Redesigning an antibody against a harmonin-like protein

The target is a harmonin-like protein from Schistocerca, or possibly one domain of it: MRCVVQVDVVLLMDAADRRFGFSVAGGQDDGASARVDHVQPGSPADKADLEVGDEILEVNGRSLEDASHTEVISHIHQCIRSRTICLRVKRRSGNRLGE

The starting antibody Fv, with heavy and light chains each numbered sequentially, is: VH: QVQLQQSGAELVKPGASVKLSCKASGYTFTSYIIYWVKQRPGQGLEWIGEIATKRGKTNFNEKFKSKATLTVDKSSSTAYMQLSSLTSEDSAVYYCTRWDWDIYWGQGTLVTVSA VL: DIQMTQSPASLSVSVGETVTITCRASENIPDLLAWYQQKQGKSPQLLVYADDFLEDGVPSRFSGSGSGTQYSLKINSLQSEDFGSYYCQHFPSGQWTFGGGTKLEIK

In silico complex, binder last:
């Protein structure tokens, strides 16, 4: 009965930030979808409410459907210089409509 | 904290094989890739290959494809690299490493191939 | 395969000097470039990632720059602890490629 939603999560690094502040587990080479494994408290990821367990579907519109773990990490790293990343994630919510 | 503990130095004869280990701790081993890097004495770094630790899928630098075999033991959180048909060109320090947003290196294993 | 050509191969300098190490890719690299420092007998340590971001704890006298095929690491006002070897690395989608290294020695 849990909702599955797709949301766009936009992470913004200010001048003091060194990274977006999340780690990724999985990828096609492990037979699993890429998902958020850790979110550093106080980071851009934390401030944007990225959640552990979020399945990462796209990075800046680029599908990760067939991406290996290394490819996923590389796509995310390519966004550091622009200080902005848009993640499309699939999330299992505990909330139900009308609750 | 994340730690990669590598096996001790190896002295081996030409033509033999050696199996090096890399024991991971401080994180979920099956969630990350283990990479292997070679460094000959006084020389630079070369990427050997990598292993996805959950399913064992590998990707190799073509130069090392026939030289190195990568495996894992998930129950002990340990990655292995076997080097076959050793020659003097295989004498080097071998590192395992985990890469994500942070990079963690093992301390290296010295392999010496000597007649 | 992308090749990373690093220069100079070695450099003999005095404390307080400014040094520049360069790294050239054989083609445009869309992935990000990193710089490592390695002290003798130790594993490599990340200095710079994403071309010009300093790793935590790295002194501000280090700076990275470049894009496309040309990248540089600059060390201003060299300190005695900066001697060692330096490597550039292409952060790949699928393969790691290192430069040949630069050995930085005290004059």
């Amino acid at each position: 009965m849990r909702c599955v939603v797709q949301v766009d999560v936009v992470l913004l690094m200010d001048a003091a930030d060194r990274r977006f502040g999340f780690s990724v587990a999985g990828g096609q080479d492990d037979g699993a979808s890429a998902r958020v494994d850790h979110v550093q408290p106080g980071s851009p990821a934390d401030k944007a409410d990225l959640e552990v367990g979020d399945e990462i579907l796209e990075v800046n519109g680029r599908s990760l459907e067939d991406a290996s773990h290394t490819e996923v990490i590389s796509h995310i790293h390519q966004c550091i210089r622009s200080r902005t990343i848009c993640l499309r994630v699939k999330r299992r919510s505990g909330n139900r409509l009308g609750e | 904290q994340v730690q990669l503990q590598q096996s001790g130095a190896e002295l081996v004869k030409p033509g033999a094989s050696v199996k090096l280990s890399c024991k991971a701790s401080g994180y979920t081993f099956t969630s990350y890739i283990i990479y292997w890097v070679k460094q000959r004495p006084g020389q630079g770094l070369e990427w050997i290959g990598e292993i996805a630790t959950k399913r064992g899928k590998t990707n190799f630098n073509e130069k090392f494809k026939s030289k190195a075999t990568l495996t894992v033991d998930k129950s002990s959180s340990t990655a292995y690299m076997q080097l076959s048909s050793l020659t003097s060109e295989d004498s080097a320090v071998y590192y395992c490493t985990r890469w994500d947003w942070d990079i963690y290196w093992g301390q290296g294993t010295l392999v010496t191939v000597s007649a | 395969d992308i090749q990373m050509t690093q220069s100079p191969a070695s450099l003999s300098v005095s404390v307080g000097e400014t040094v520049t190490i360069t790294c050239r890719a054989s083609e445009n690299i869309p992935d990000l470039l990193a710089w490592y420092q390695q002290k003798q007998g130790k594993s490599p340590q990340l200095l710079v990632y994403a071309d010009d971001f300093l790793e935590d704890g790295v002194p501000s006298r280090f700076s990275g720059s470049g894009s496309g095929t040309q990248y540089s690491l600059k060390i201003n006002s060299l300190q005695s602890e900066d001697f060692g070897s330096y490597y550039c690395q292409h952060f790949p989608s699928g393969q790691w490629t290192f430069g040949g290294g630069t050995k930085l020695e005290i004059k």

All structures and binding effects here come from computation, not measurement.

On prediction, heavy Trp101→Leu would make binding stronger. In this CDR-H3 position, tryptophan touches the target's Arg19, Ser23, Ile76, His77 and Ile80 and hydrogen-bonds to the Phe22 backbone. Leucine gives up most of that, keeps a backbone hydrogen bond to Arg19, and nestles against Phe22, Ile73 and Ile76. A compact, greasy side chain probably fits this hydrophobic patch better than a broad ring. This mutant becomes the baseline, the design that later swaps are made in and compared with.

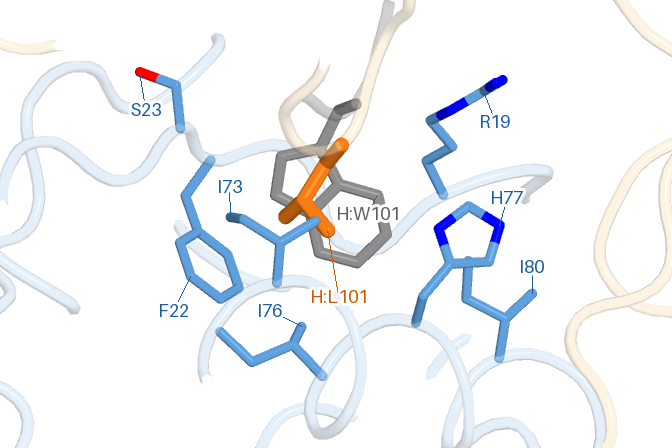
Heavy Trp101→Leu near target Phe22, Ile73 and Ile76, with the old side chain gray, the new one orange and the target blue. Dashes in these pictures mark polar contacts in a single prediction; some don't hold up in repeat predictions, and the text doesn't count them.

With heavy Ala52→His, predicted recognition of the target is poorer. Alanine, in CDR-H2, rests against the target's Asp29, and histidine adds a hydrogen bond to it. But heavy Lys54 and Arg55 lose their backbone hydrogen bonds to target Asp30, and heavy Lys57 leaves Asp29. The larger ring seems to win its bond by displacing its neighbors, so alanine stays.

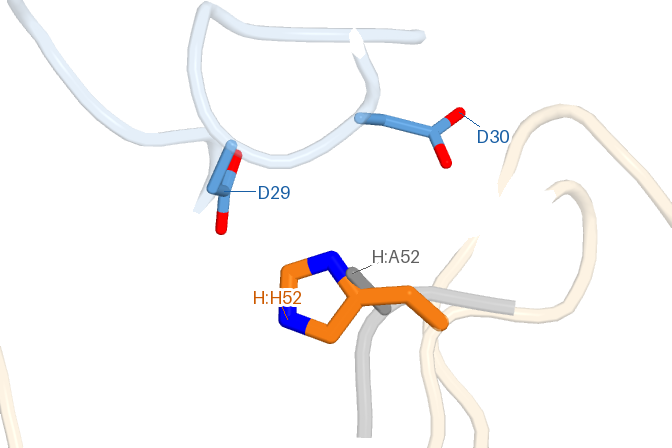
Heavy Ala52→His beside target Asp29 and Asp30.

The computed verdict on heavy Thr53→Lys is worsened binding. Lysine might seem a natural partner for the target's Asp30, but like threonine it only grazes that residue. Nearby, heavy Ser31 gains hydrogen bonds to target Gly26 and Asp30, while heavy Tyr32 loses its bonds to target Ser23 and Asp37. That trade may be the cost, and the swap is dropped.

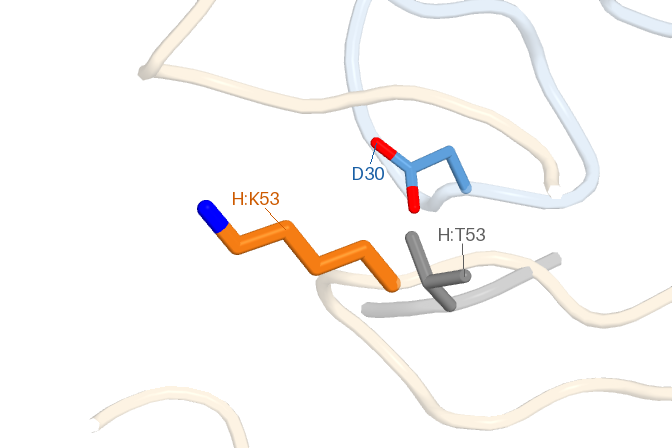
Heavy Thr53→Lys beside target Asp30.

Light Asp31→Leu, placed in the baseline, shifts modelled binding unfavorably. This CDR-L1 aspartate forms a salt bridge with the target's Arg81. Leucine lies against Arg81 and Gln78 but cannot pair with the charge, which is probably worth more than the added nonpolar contact. Aspartate stays.

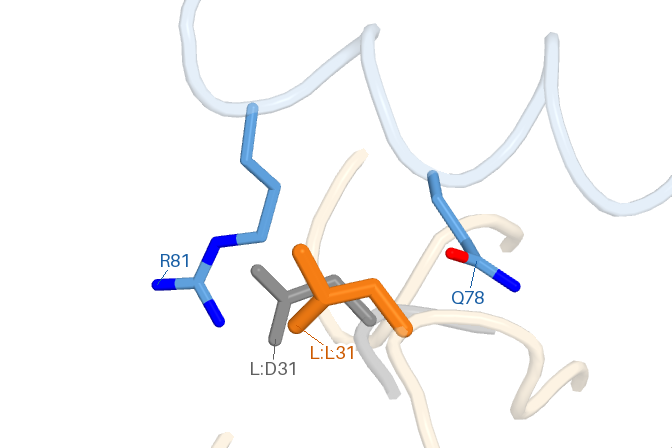
Light Asp31→Leu with target Gln78 and Arg81.

Together, heavy Asp100→Arg and Leu101→Pro are predicted to make binding far weaker. In the baseline, Asp100 touches the target's Ile73 and Leu101 fills the hydrophobic patch. The mutant cannot be placed reliably on the target, so its contacts are unknown. Charge reversal or proline's constraint on the backbone could each upset CDR-H3, and neither swap is kept.

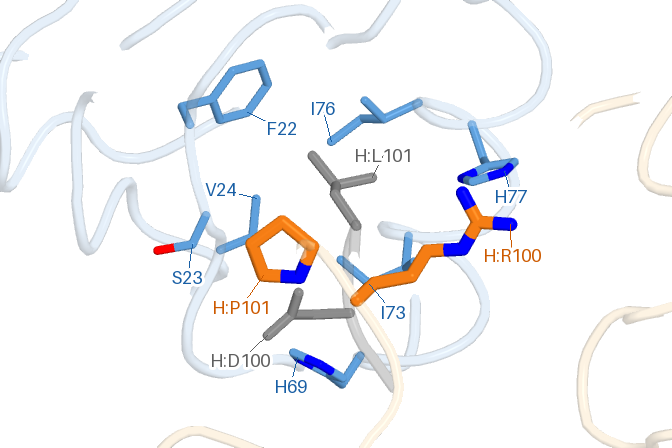
Heavy Asp100→Arg and Leu101→Pro, laid onto the earlier design's pose, near target Phe22, Ile73, Ile76 and His77.

In the mutant carrying heavy Ser31→Asn and light Phe91→Tyr, computed recognition is better. In CDR-H1, asparagine keeps serine's contact with target Ala25 and its backbone bond to Gly26, and adds a hydrogen bond to Arg35. In CDR-L3, phenylalanine touches target Thr70, whereas tyrosine leans on His77 and hydrogen-bonds to it. Heavy Trp99 and Asp100 also engage His77, though heavy Tyr35 loses its bond to Thr70. Either new polar group could be helping, and both swaps enter the baseline.

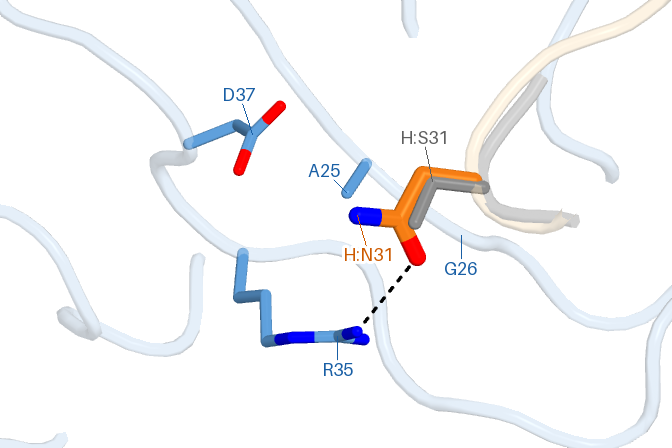
Heavy Ser31→Asn with target Ala25, Gly26, Arg35 and Asp37.

For heavy Tyr32→Leu with heavy Glu50→Ala, the predicted verdict is much worse binding. Tyr32 hydrogen-bonds to the target's Ser23 and Asp37 and touches Val24, while Glu50 only brushes Thr70. No dependable complex emerges for the mutant. Losing the tyrosine hydroxyl is a plausible cause, but the glutamate may matter too. Both swaps are discarded.

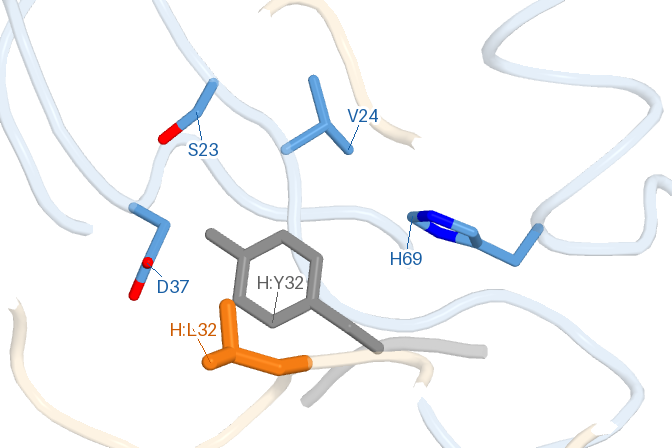
Heavy Tyr32→Leu near target Ser23, Val24, Asp37 and His69.

Heavy Asn31→Asp shifts modelled binding sharply for the worse. The contacts with target Ala25 and Gly26 survive, and the hydrogen bond to Arg35 becomes a salt bridge. However, the new negative charge also sits close to the target's Asp37, and heavy Trp99 loses touch with target His77. Repulsion from Asp37 may outweigh the salt bridge. Asparagine stays.

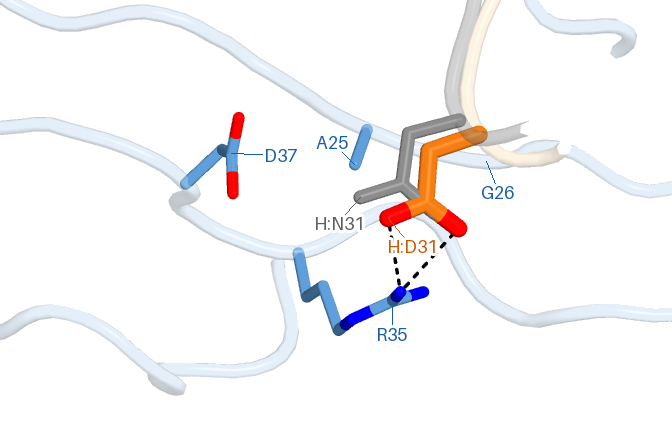
Heavy Asn31→Asp with target Ala25, Gly26, Arg35 and Asp37.

On prediction, heavy Tyr32→Pro with light Asp52→Asn would greatly weaken binding. Proline touches the target's His69 in place of tyrosine's bonds to Ser23 and Asp37, and neighboring heavy Asn31 loses its hold on target Ala25, Gly26 and Arg35. In CDR-L2, the salt bridge from Asp52 to target Arg81 fades to a glancing contact. With both chains losing polar links, the blame cannot be divided, and the baseline stands.

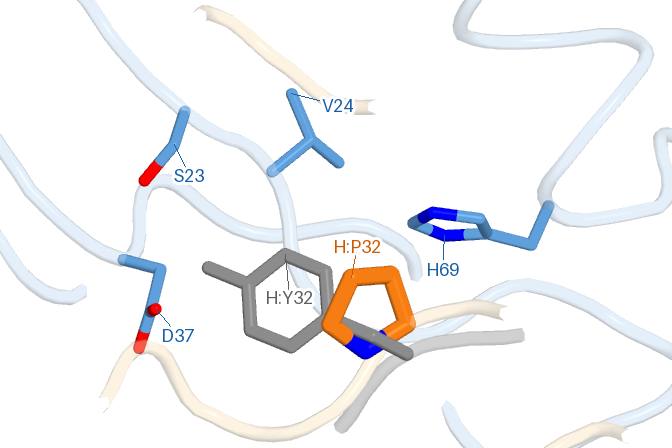
Heavy Tyr32→Pro near target Ser23, Val24, Asp37 and His69.

In the light Pro30→Glu mutant, predicted recognition is about the same. Proline rests against the target's Gln78, and glutamate hydrogen-bonds to it. Elsewhere, light Asp56 gains a salt bridge to target Arg19 while light Ser93 loses a hydrogen bond to target Thr70. The changes appear to cancel, and proline is retained.

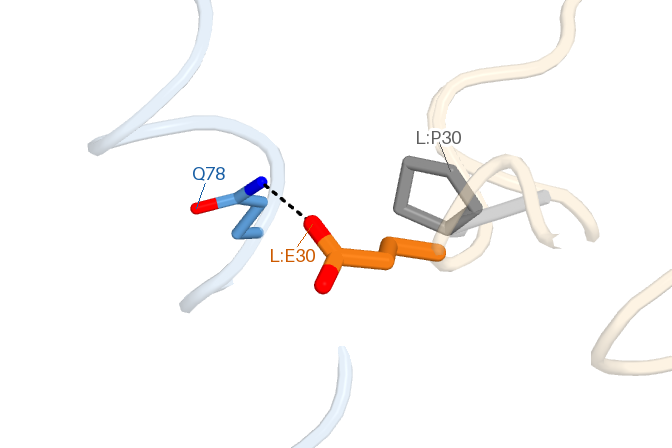
Light Pro30→Glu beside target Gln78.

The computed verdict on light Asp51→Phe with light Ser93→Gly is greatly worsened binding. Phenylalanine still touches the target's Arg81 but forfeits aspartate's salt bridge. Glycine lacks serine's hydrogen bond to target Thr70 and hardly reaches Thr70 or Glu71. Either loss could be responsible, as could glycine's extra flexibility. Neither swap carries forward.

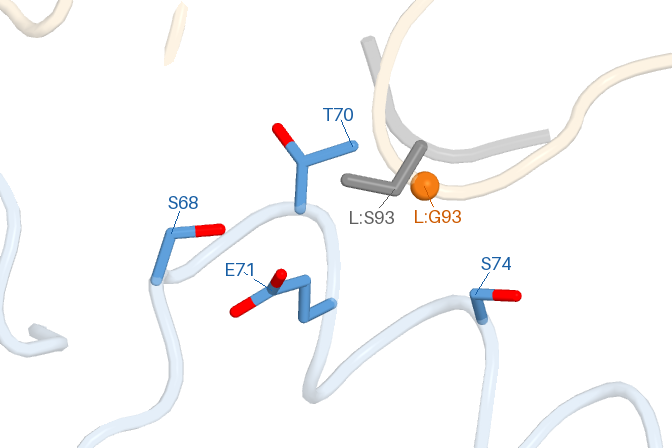
Light Ser93→Gly near target Ser68, Thr70, Glu71 and Ser74.

Placed in the baseline, heavy Asn31→Thr causes a large drop in predicted binding. Threonine keeps the contacts with target Ala25 and Gly26 but loses the bond to Arg35, and light Gly66 and Ser93 lose hydrogen bonds to target Arg81 and Thr70. Taken with the aspartate result, this suggests the site prefers a side chain that reaches Arg35 without bringing a charge, though the contacts don't fully explain so large a drop. Asparagine stays.

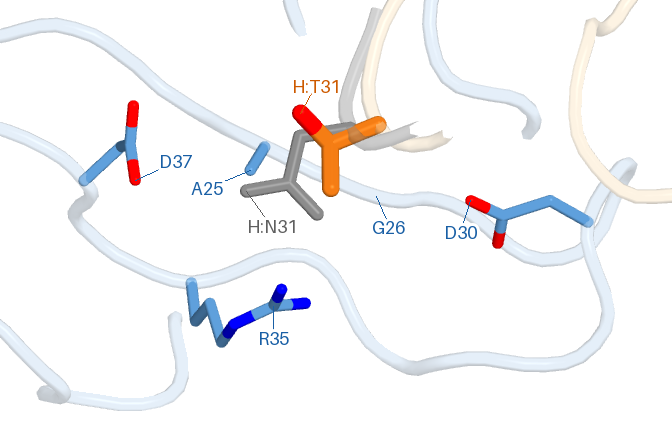
Heavy Asn31→Thr with target Ala25, Gly26, Asp30, Arg35 and Asp37.

Light Phe53→Asn is expected to make binding stronger. In CDR-L2, phenylalanine lies among the target's Met13, Arg18, Ile80, Arg81 and Arg83. Asparagine keeps the Ile80 contact and forms hydrogen bonds to Arg83 and the Arg18 backbone. This arginine-rich surface apparently suits a small amide better than an aromatic ring, and the swap joins the baseline.

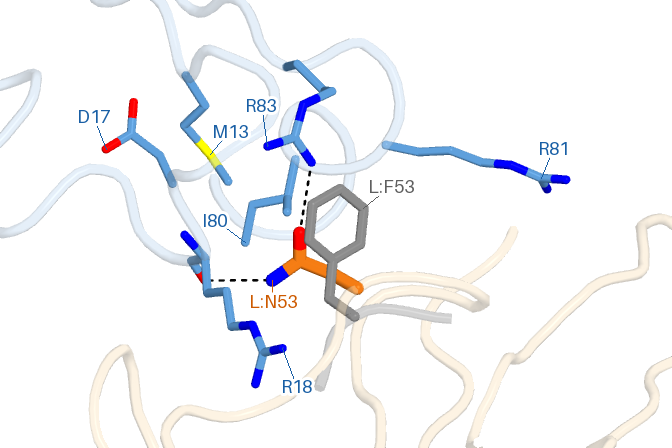
Light Phe53→Asn among target Met13, Arg18, Ile80, Arg81 and Arg83.

With light Asn53→Asp and light Tyr91→Arg, modelled recognition is far poorer. The swaps replace the amide bonded to target Arg18 and Arg83 and the ring bonded to target His77, each with a charged group. The mutant's position on the target is too uncertain to read contacts from, so neither swap can be singled out. The baseline is unchanged.

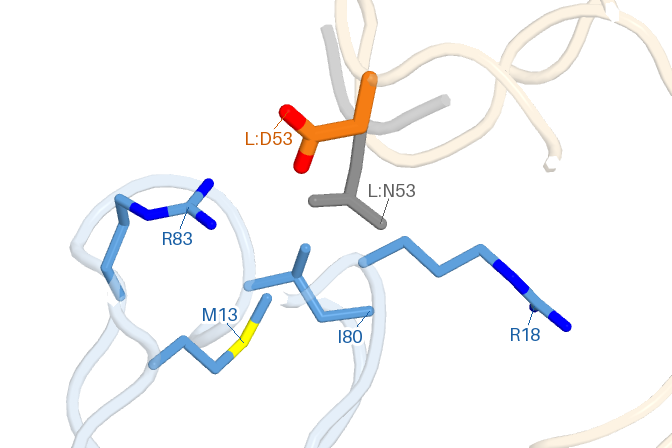
Light Asn53→Asp near target Met13, Arg18, Ile80 and Arg83.

The predicted verdict on light Leu32→Val is roughly steady binding. Leucine touches the target's His77 and Gln78, while the shorter valine reaches only His77. Light Pro30 picks up contact with Gln78, perhaps making up the difference. Leucine is retained.

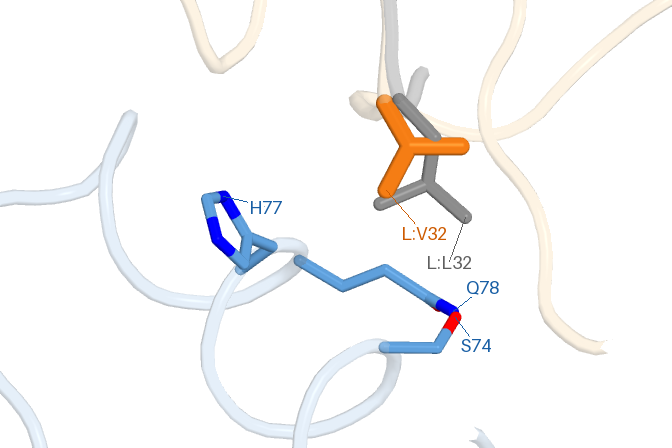
Light Leu32→Val near target Ser74, His77 and Gln78.

The best design overall carries heavy Ser31→Asn and Trp101→Leu with light Phe53→Asn and Phe91→Tyr. It is predicted to bind far better than the start, with a confidently modelled interface.

Its sequence is: VH: QVQLQQSGAELVKPGASVKLSCKASGYTFTNYIIYWVKQRPGQGLEWIGEIATKRGKTNFNEKFKSKATLTVDKSSSTAYMQLSSLTSEDSAVYYCTRWDLDIYWGQGTLVTVSA VL: DIQMTQSPASLSVSVGETVTITCRASENIPDLLAWYQQKQGKSPQLLVYADDNLEDGVPSRFSGSGSGTQYSLKINSLQSEDFGSYYCQHYPSGQWTFGGGTKLEIK

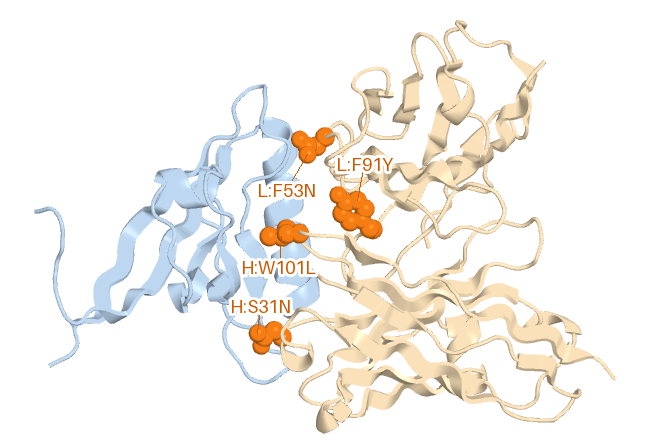
The final complex, with the target pale blue, the antibody pale orange and the side chains that differ from the start as orange spheres.

For this target, the predictions favor a compact hydrophobic residue at heavy 101, where leucine meets target Phe22, Ile73 and Ile76. They favor neutral amides at light 53, beside target Arg18 and Arg83, and at heavy 31, beside target Ala25 and Gly26, although the latter's bond to Arg35 is absent from the final model. Tyrosines provide hydrogen bonds from heavy 32 to target Ser23 and Asp37 and from light 91 to target His77, but neither position was tested alone.

The favored design also answers the target's arginines with acids: light Asp31, Asp51 and Asp52 pair with Arg81, and heavy Asp102, light Glu55 and light Asp56 pair with Arg19. Light 30 and 32 tolerate the swaps tried. The predictions argue against bulk at heavy 52, lysine at heavy 53, aspartate or threonine at heavy 31, and trading a salt bridge to Arg81 for nonpolar contact.